Researcher: The target is [ribosomal protein bS18]-alanine N-acetyltransferase from an alphaproteobacterium, an enzyme that acetylates the N-terminus of a ribosomal protein. The binder is a nanobody.
Target sequence: MKLAEPADAALLAAIHAASFAPLERWSDASFSELLGMNGTQALVSGEEGFVMLRLTGDEAEIITLAVRPDFRRAGLGRALMEAAMRVAAIQGGAVMFLEVAEGNEAARRLYASLGFEEVGRRKNYYPDGQAARVLRFPLVGEG
Starting nanobody: DVQLVESGGGLVQPGGSLRLSCAASESISRFFSMAWYRQGPGEQRELVAVIGLAGETNYADSVKGRFTISRDNAKNMVYLLMSNLRPEDTAVYYCNRLRGGPWGQGTQVTVSS

Predicted starting complex, target first:
Amino acid sequence: MKLAEPADAALLAAIHAASFAPLERWSDASFSELLGMNGTQALVSGEEGFVMLRLTGDEAEIITLAVRPDFRRAGLGRALMEAAMRVAAIQGGAVMFLEVAEGNEAARRLYASLGFEEVGRRKNYYPDGQAARVLRFPLVGEG
Amino acid sequence: DVQLVESGGGLVQPGGSLRLSCAASESISRFFSMAWYRQGPGEQRELVAVIGLAGETNYADSVKGRFTISRDNAKNMVYLLMSNLRPEDTAVYYCNRLRGGPWGQGTQVTVSS
């Protein structure tokens, strides 16, 4: 698992395309722009999956998590999230936030198993009308 | 919080043109692909056009060649130029991130003779 460089934009786009409908895919140009932004980073595992995060001040946010369908049952999503949480903490993050569709039970189970807790709900958030759950993880110990 | 304000809709004859505008916060428009959706009476929202962070565009087949999405990052604006409008383009048009978010009120486009 490695920290992505701008040259990896096409790799990230290929992994993303395996998981999304054509109009919903992020291009290699979009990933290149994201990788060039301050505080934005991605961790990639081979050609199998990646996680992208943004750190603003002491707050981290998961921008996207993509795992090729063939590898979703191998714990790669958990490993990517754990690496993102470590990187964010090392870089001065105090807290990590993410949003997940209310109906995405697999992702919600993953995040709960990592210790994320729900701190909010946003009605009618996704294009299909689903609500989002806002989840939080403290990156520094809370005693 | 995300603030999205759509404008520019109206009543237009078939074959006419409109330009829709979307004011969106910098924290959203700068970091996400932006999209126009539309929703007709009794229908679900339909993805119409997408513009990526680098300006790359994509369109639903039903509007390809007639609609043009663009963005002005300095003004935090997203636009939809609609040409050769048809009655089936009648809908409330919404701007948002491609992934969704808090929705504005939308802007009504009505195409009728």
How does the starting design sit?

Modeller: One caution first: every pose and every verdict here is computed from a modelled interface, and nothing is measured. Numbering simply runs along each chain, so it won't match antibody schemes.

In the starting pose, CDR2 lies against the target's helical stretch. Leu53 packs on target Ser30, Glu33 and Leu34, and its backbone hydrogen-bonds to Ser30. Ala54 packs on Ala29, Glu56 hydrogen-bonds to Ser27 and Ser30, and Asn58 and framework Leu47 pack on Leu23. In CDR1, Phe31 packs on Met37 and Arg54. In CDR3, Arg97 hydrogen-bonds to Tyr125, Leu98 packs on Glu24, Arg99 forms a salt bridge with Glu99, Gly101 pairs backbone to backbone with Tyr125, and Pro102 packs on Tyr125. Framework Trp103 hydrogen-bonds to the backbone of Asn124 and Tyr125, and Tyr37 packs on Pro127.

Researcher: Take R30K/R97Y/L98T. Arg30 in CDR1 only grazes target Met37, while Arg97 and Leu98 hold Tyr125 and Glu24. Is this design likely to gain or lose affinity?

Modeller: It is predicted to lose affinity, by a wide margin, so the incumbent stays. The model finds no pose it trusts, so there are no new contacts to read. Thr98 is smaller and more polar than leucine, which may weaken the packing, but three mutations share the blame.

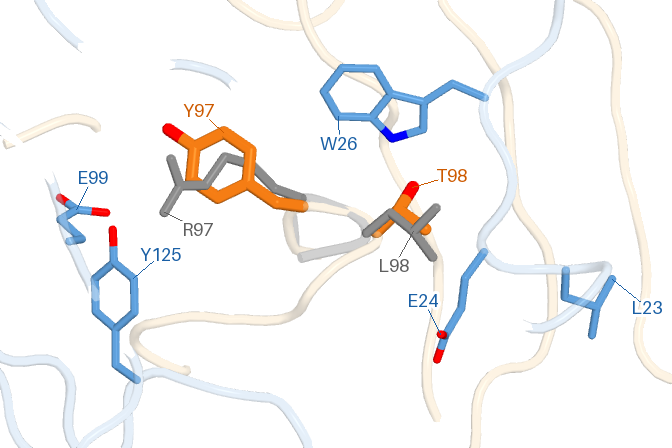
R97Y and L98T laid onto the earlier pose near target Glu24, Glu99 and Tyr125, with old side chains gray, new ones orange and target residues blue. In every panel, a dashed line is a polar contact in that particular model; only those that persist from model to model count as bonds in the text.

Researcher: What would you expect from F32Q/G52F/E56D? Phe32 in CDR1 has no steady target contact, Gly52 in CDR2 merely brushes Ser30, and Glu56 bonds to Ser27 and Ser30.

Modeller: Expect far weaker binding; the incumbent stands. Again the prediction yields no reliable placement. Asp56 keeps the negative charge, so charge loss is not the explanation, and the contacts don't say which mutation does the harm.

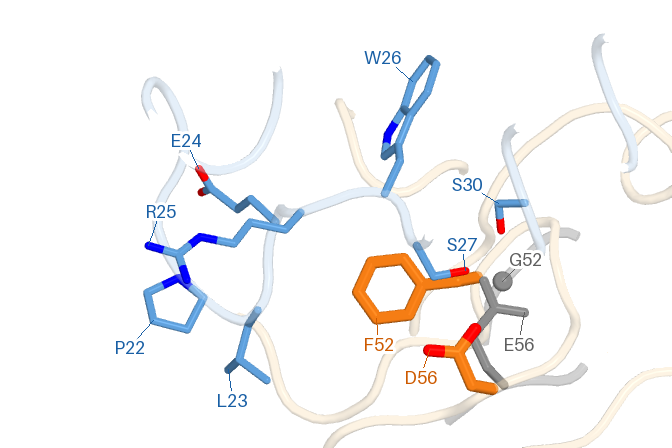
G52F and E56D laid onto the earlier pose beside target Leu23, Trp26, Ser27 and Ser30.

Researcher: What consequence does F31W/V50W have? Phe31 packs on target Met37 and Arg54, and Val50 in CDR2 lightly meets Leu23.

Modeller: Predicted binding becomes far weaker, and the incumbent is kept. The complex has no dependable pose. Both tryptophans are bulkier than what they replace, so crowding is a fair inference, though neither mutation is tested alone.

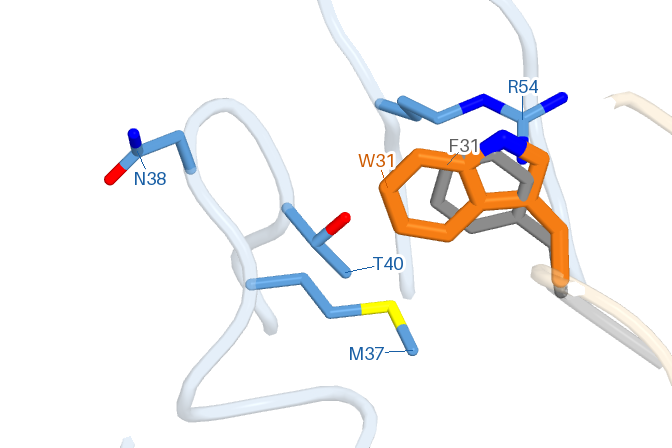
F31W laid onto the earlier pose near target Met37, Thr40 and Arg54.

Researcher: Next, L53F/E56N/L98V. Leu53 packs on Ser30, Glu33 and Leu34, Glu56 bonds to the two serines, and Leu98 packs on Glu24. Gain or loss?

Modeller: A large loss of affinity is predicted, so nothing carries forward. No confident arrangement emerges. Asn56 gives up the negative charge facing the target's serines, a plausible cost, but the larger Phe53 and smaller Val98 change at the same time.

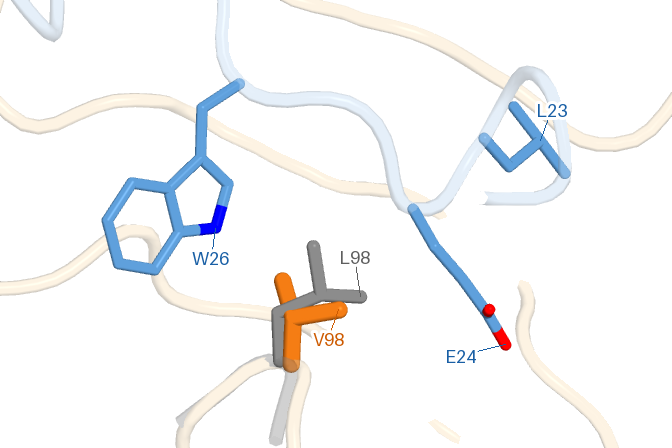
L98V laid onto the earlier pose beside target Leu23, Glu24 and Trp26.

Researcher: What would you expect of S27Y/L98V/R99Y? Ser27 in CDR1 scarcely meets target Arg54, Leu98 packs on Glu24, and Arg99 has its salt bridge with Glu99.

Modeller: Expect much weaker binding, with the incumbent unchanged. The new contacts can't be read, because the pose isn't trustworthy. Tyr99 carries no positive charge, so the salt bridge to Glu99 must go. That may contribute, but it isn't isolated.

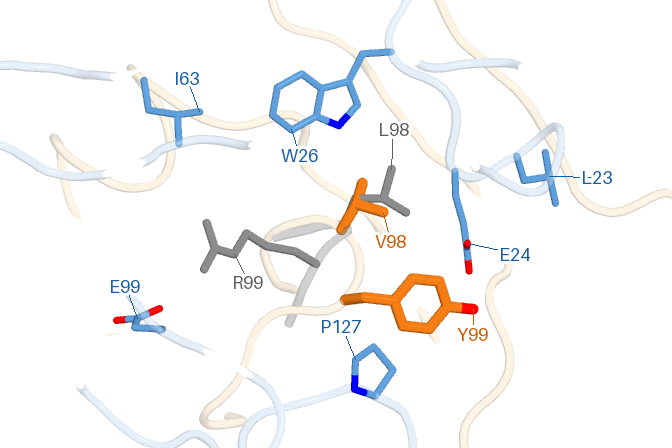
L98V and R99Y laid onto the earlier pose near target Glu24, Trp26, Glu99 and Pro127.

Researcher: And the consequence of V50D/G101V/P102Y? Val50 sits lightly by Leu23, Gly101 pairs with Tyr125 through the backbone, and Pro102 packs on Tyr125.

Modeller: Binding is predicted to become far weaker, and the incumbent remains. Once more no pose holds up. Asp50 would put a charge near greasy Leu23, which is probably unfavorable, but the two CDR3 mutations could matter as much.

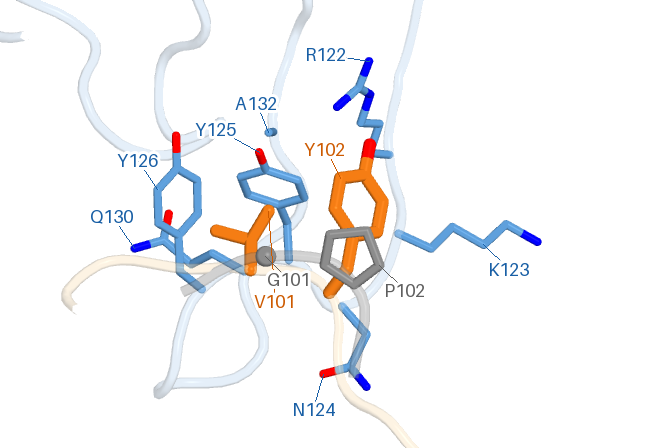
G101V and P102Y laid onto the earlier pose around target Asn124, Tyr125 and Tyr126.

Researcher: Now F32Y/S33Q, side by side in CDR1. Phe32 has no steady contact, and Ser33 only touches the edges of target Trp26 and Ser30. Which way does affinity go?

Modeller: Likely up: this design is predicted to bind better and becomes the incumbent. Tyr32 now packs on Trp26, Leu34 and Ile63, and Gln33 packs on Trp26 and hydrogen-bonds to it. Framework Asp1 gains a salt bridge with Arg122. In exchange, Phe31 loses Met37 and Arg54, and Arg99 loses its salt bridge with Glu99. The likely reason is that two idle positions now have side chains that reach the target.

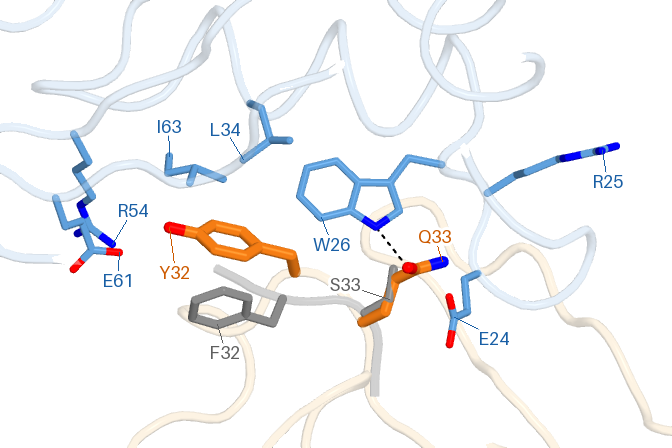
F32Y and S33Q beside target Trp26, Leu34, Arg54 and Ile63.

Researcher: On that incumbent, what would you expect from R99N/G101P? Arg99 now packs on Glu24, and Gly101 is only lightly against Tyr125.

Modeller: Expect far weaker binding; the incumbent holds. The model can't settle on a pose. Proline is much more rigid than glycine, so a strained CDR3 is a reasonable guess, with Asn99 as a second suspect.

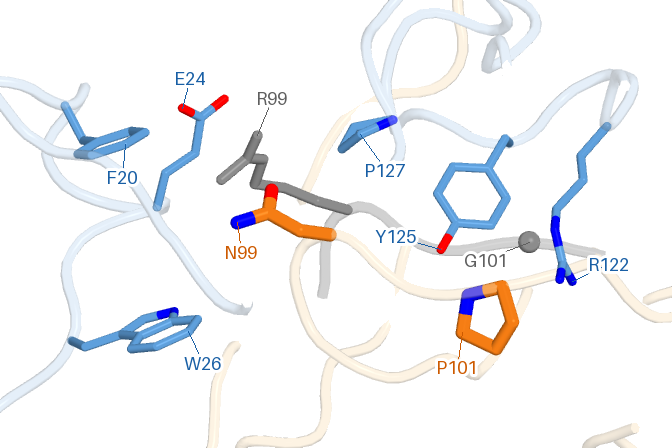
R99N and G101P near target Glu24, Trp26, Tyr125 and Pro127.

Researcher: What does Y32F/Q33D do? It removes the hydroxyl from Tyr32, which packs on Trp26, Leu34 and Ile63, and puts an acid where Gln33 bonds to Trp26.

Modeller: Predicted binding becomes weaker, though not drastically, and the incumbent stays. Phe32 packs on Leu34, Met37, Arg54 and Ile63 but leaves Trp26, while Asp33 keeps both the packing and the hydrogen bond to Trp26. Binder Arg30 also comes close to target Arg54, and that like-charge contact may account for part of the loss.

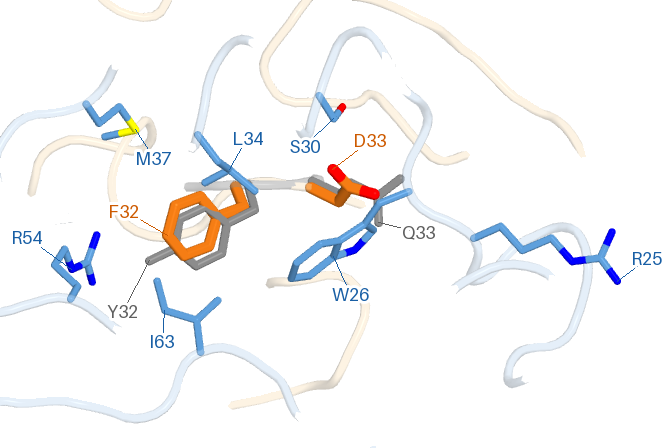
Y32F and Q33D beside target Trp26, Leu34, Met37 and Arg54.

Researcher: Consider Y59P/R97H/G100D. Tyr59 in CDR2 just reaches Leu23, Arg97 hydrogen-bonds to Tyr125, and Gly100 skims Tyr125 and Pro127. Gain or loss?

Modeller: A steep loss of affinity is predicted, so the incumbent is untouched. There is no usable pose to inspect. Proline at 59 probably stiffens the strand or loop around it, but the contacts can't separate that from the two CDR3 mutations.

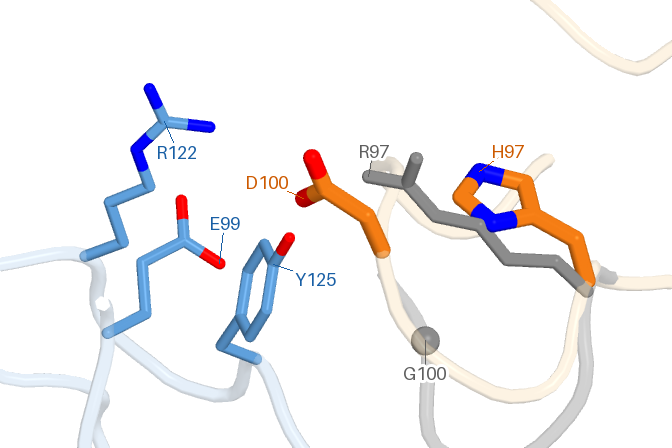
R97H and G100D laid onto the earlier pose near target Glu99, Arg122 and Tyr125.

Researcher: What would you expect of G52Y/L53F/L98D? Gly52 brushes Ser30, Leu53 packs on Glu33 and Leu34, and Leu98 packs on Glu24.

Modeller: Expect far weaker binding, and no change of incumbent. The predicted pose is not one to rely on. Asp98 would bring a negative charge towards target Glu24, so repulsion is the simplest inference, although two larger CDR2 side chains arrive with it.

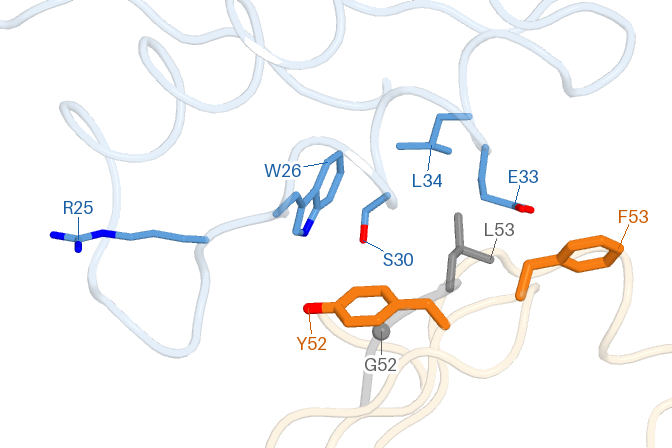
G52Y and L53F beside target Trp26, Ser30, Glu33 and Leu34.

Researcher: What follows from Q33E/E56T/L98R? Gln33 bonds to Trp26, Glu56 to Ser27 and Ser30, and Leu98 packs on Glu24.

Modeller: Binding is predicted to become weaker, and the incumbent stays. Glu33 keeps its contacts with Trp26. Arg98 packs on Leu23 and Glu24 and hydrogen-bonds to the backbone of Leu23. But Thr56 only grazes Ser27 and Ala29, Leu53 loses Leu34, Ala54 loses Ala29 and Asn58 loses Leu23. The thinner CDR2 contact probably outweighs what Arg98 adds.

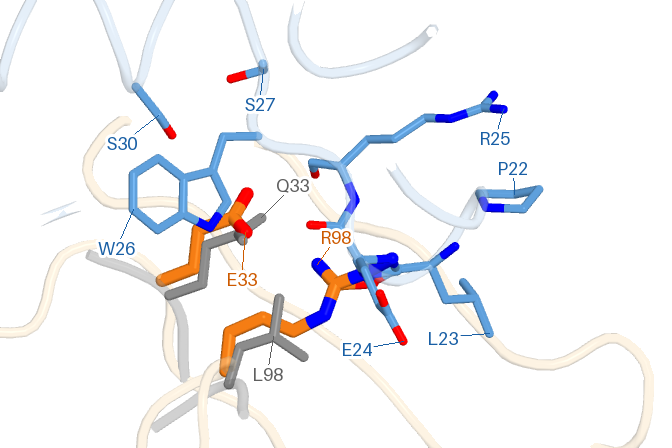
Q33E and L98R near target Leu23, Glu24, Trp26 and Ser30.

Researcher: V50L/L53Y/E56T stays within CDR2. Val50 is lightly against Leu23, Leu53 packs on Glu33 and Leu34, and Glu56 holds the serines. Likely to gain or lose?

Modeller: Likely to lose heavily, by the prediction, so the incumbent remains. No credible pose comes back. Thr56 lacks the acid's charge, which may hurt, while Leu50 and Tyr53 add bulk; the three can't be told apart.

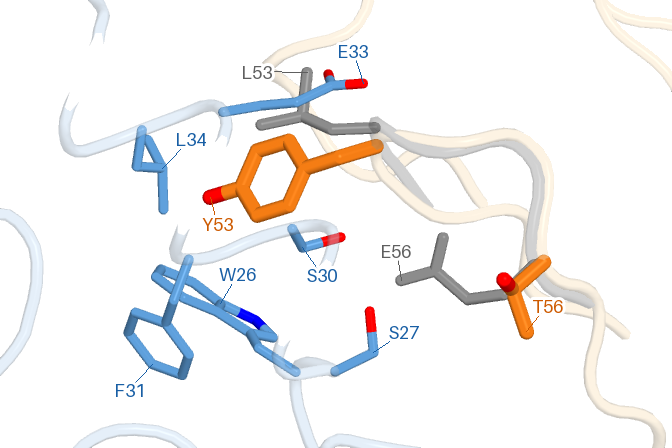
L53Y and E56T laid onto the earlier pose beside target Ser27, Ser30, Glu33 and Leu34.

Researcher: What would you expect from N58H/L98R/R99H? Asn58 packs on Leu23, and Leu98 and Arg99 both pack on Glu24.

Modeller: Expect weaker binding, so the incumbent is retained. Yet the contacts look rich: His58 still packs on Leu23, Arg98 forms a salt bridge with Glu24 and hydrogen-bonds to the backbone of Leu23, His99 packs on and hydrogen-bonds to Trp26, and Trp103 packs on Asn124. These contacts don't explain the loss.

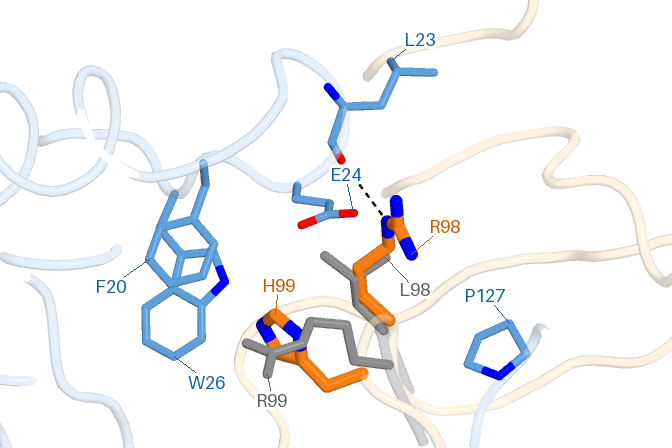
L98R and R99H near target Leu23, Glu24, Trp26 and Pro127.

Researcher: And G52Y/E56D/R99G? Gly52 barely meets Ser30, Glu56 bonds to Ser27 and Ser30, and Arg99 packs on Glu24.

Modeller: Predicted binding becomes stronger, and this design is the new incumbent. The Tyr52 side chain hydrogen-bonds to the backbone of Leu23. Asp56 keeps Ser27 but not Ser30, and Gly99 only skims Tyr126 and Pro127. Elsewhere, Tyr32 gains a hydrogen bond to Arg54, framework Arg45 one to Asn124, and the Ala54 backbone one to Ser30. The added polar contacts plausibly repay what Arg99 gives up, though no single mutation earns the credit.

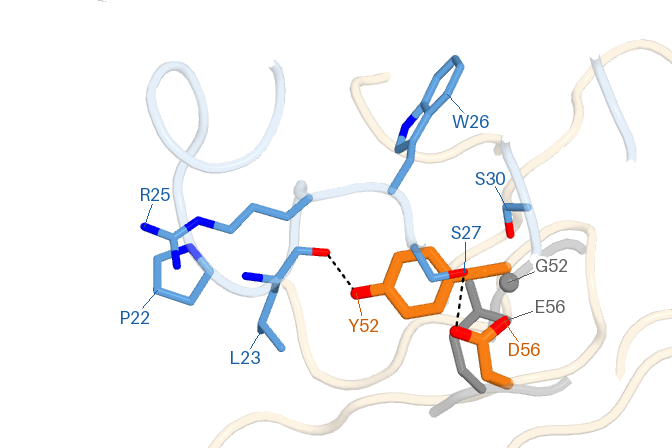
G52Y and E56D beside target Leu23, Arg25, Ser27 and Ser30.

Researcher: Try Y32N/R97L/G99Y on it. Tyr32 packs on Leu34, Met37 and Ile63 and bonds to Arg54, Arg97 reaches Glu99 and Tyr125, and Gly99 is nearly idle. Gain or loss?

Modeller: A loss of affinity is predicted, and the incumbent stays. Tyr99 does make new contacts, packing on Phe20, Glu24 and Trp26 and hydrogen-bonding to Trp26 and the backbone of Glu24. But Asn32 keeps only Leu34, Leu97 has no steady contact, and framework Gln44 and Arg45 lose Asp128, Asn124 and Pro127. Uncharged Leu97 cannot replace arginine's salt bridge with Glu99, a likely part of the cost.

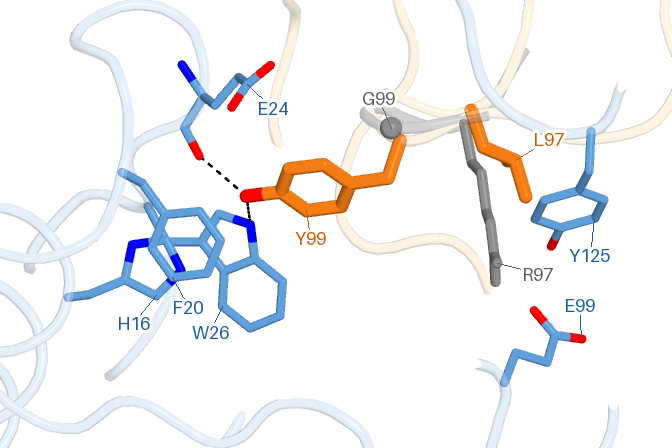
R97L and G99Y near target Phe20, Glu24, Trp26, Glu99 and Tyr125.

Researcher: What would you expect from Y52T/G101R? Tyr52 bonds to the backbone of Leu23, and Gly101 pairs with Tyr125 through the backbone.

Modeller: Expect far weaker binding; the incumbent is kept. The pose falls below what can be trusted. Arg101 is far larger than glycine, so a clash close to Tyr125 is plausible, but losing Tyr52 may matter too.

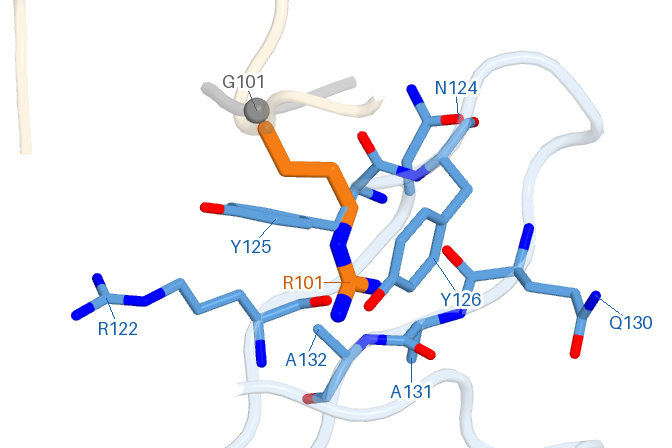
G101R laid onto the earlier pose around target Asn124, Tyr125 and Tyr126.

Researcher: What consequence does Q33M/Y52F/L53V have? Gln33 packs on Trp26, Tyr52 bonds to the backbone of Leu23, and Leu53 packs on Ser30, Glu33 and Leu34, with a backbone bond to Ser30.

Modeller: Binding is predicted to become stronger, and this design replaces the incumbent. Met33 still packs on Trp26, and Phe52 swaps its hydrogen bond for packing on Arg25 and Trp26. Val53 keeps all three packing partners without the backbone bond. Asp56 regains Ser30 and Asn58 bonds to the backbone of Leu23, while Ala54 loses its bond to Ser30. More nonpolar surface around Trp26 is a likely reason, shared among the mutations.

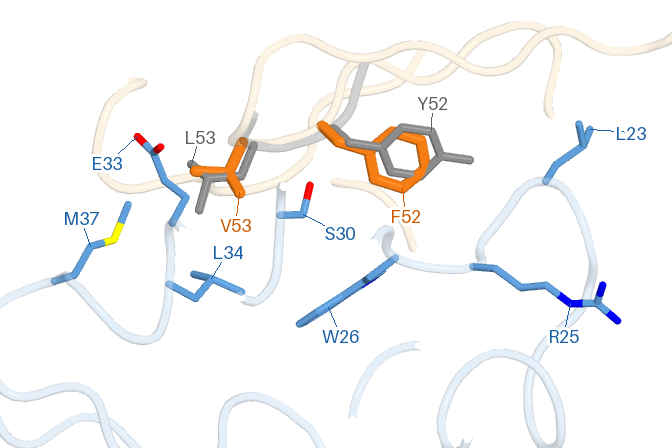
Y52F and L53V beside target Arg25, Trp26, Ser30, Glu33 and Leu34.

Researcher: Where does that leave the best design?

Modeller: That last incumbent is the overall best, with predicted binding far stronger than the start. It differs by F32Y/S33M/G52F/L53V/E56D/R99G.
Final nanobody: DVQLVESGGGLVQPGGSLRLSCAASESISRFYMMAWYRQGPGEQRELVAVIFVAGDTNYADSVKGRFTISRDNAKNMVYLLMSNLRPEDTAVYYCNRLGGGPWGQGTQVTVSS

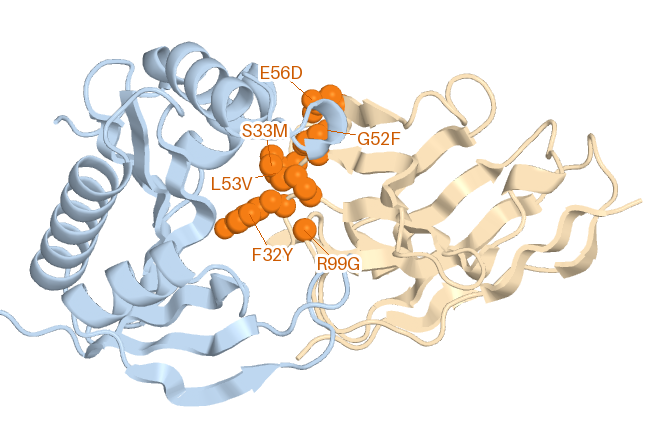
The whole final complex, with the target pale blue, the binder pale orange and the side chains that differ from the start as orange spheres.

Researcher: So what does this target want from a binder?

Modeller: The predictions favor a CDR1 that fills the space around Trp26, Leu34 and Arg54. Tyrosine suits position 32, since designs with glutamine, phenylalanine or asparagine there all fare worse, always alongside other mutations. Position 33 favors a side chain that packs on Trp26: glutamine and then methionine appear in improved designs, while both acids appear in weaker ones.

In CDR2, position 52 can take a large aromatic, but the setting matters, because Phe52 and Tyr52 also occur in failed designs. Position 53 favors a compact aliphatic such as leucine or valine over phenylalanine or tyrosine. Position 56 favors a short acid facing Ser27 and Ser30; asparagine and threonine occur only in losing designs. Val50 is best left alone.

In CDR3, keep Arg97 for Tyr125 and Leu98 against Glu24. Every replacement tried at either loses, though never alone. Keep Gly101 too, as valine, proline and arginine all coincide with collapse of the predicted pose. Position 99 tolerates glycine, and richer contacts there don't bring better predictions. The framework contacts from Tyr37, Arg45, Leu47 and Trp103 are worth preserving.

Above all, avoid a negative charge near Glu24, bulk at 53 or 101, and judging a design by its number of contacts. Most mutations come in groups, so these are leanings, not proofs.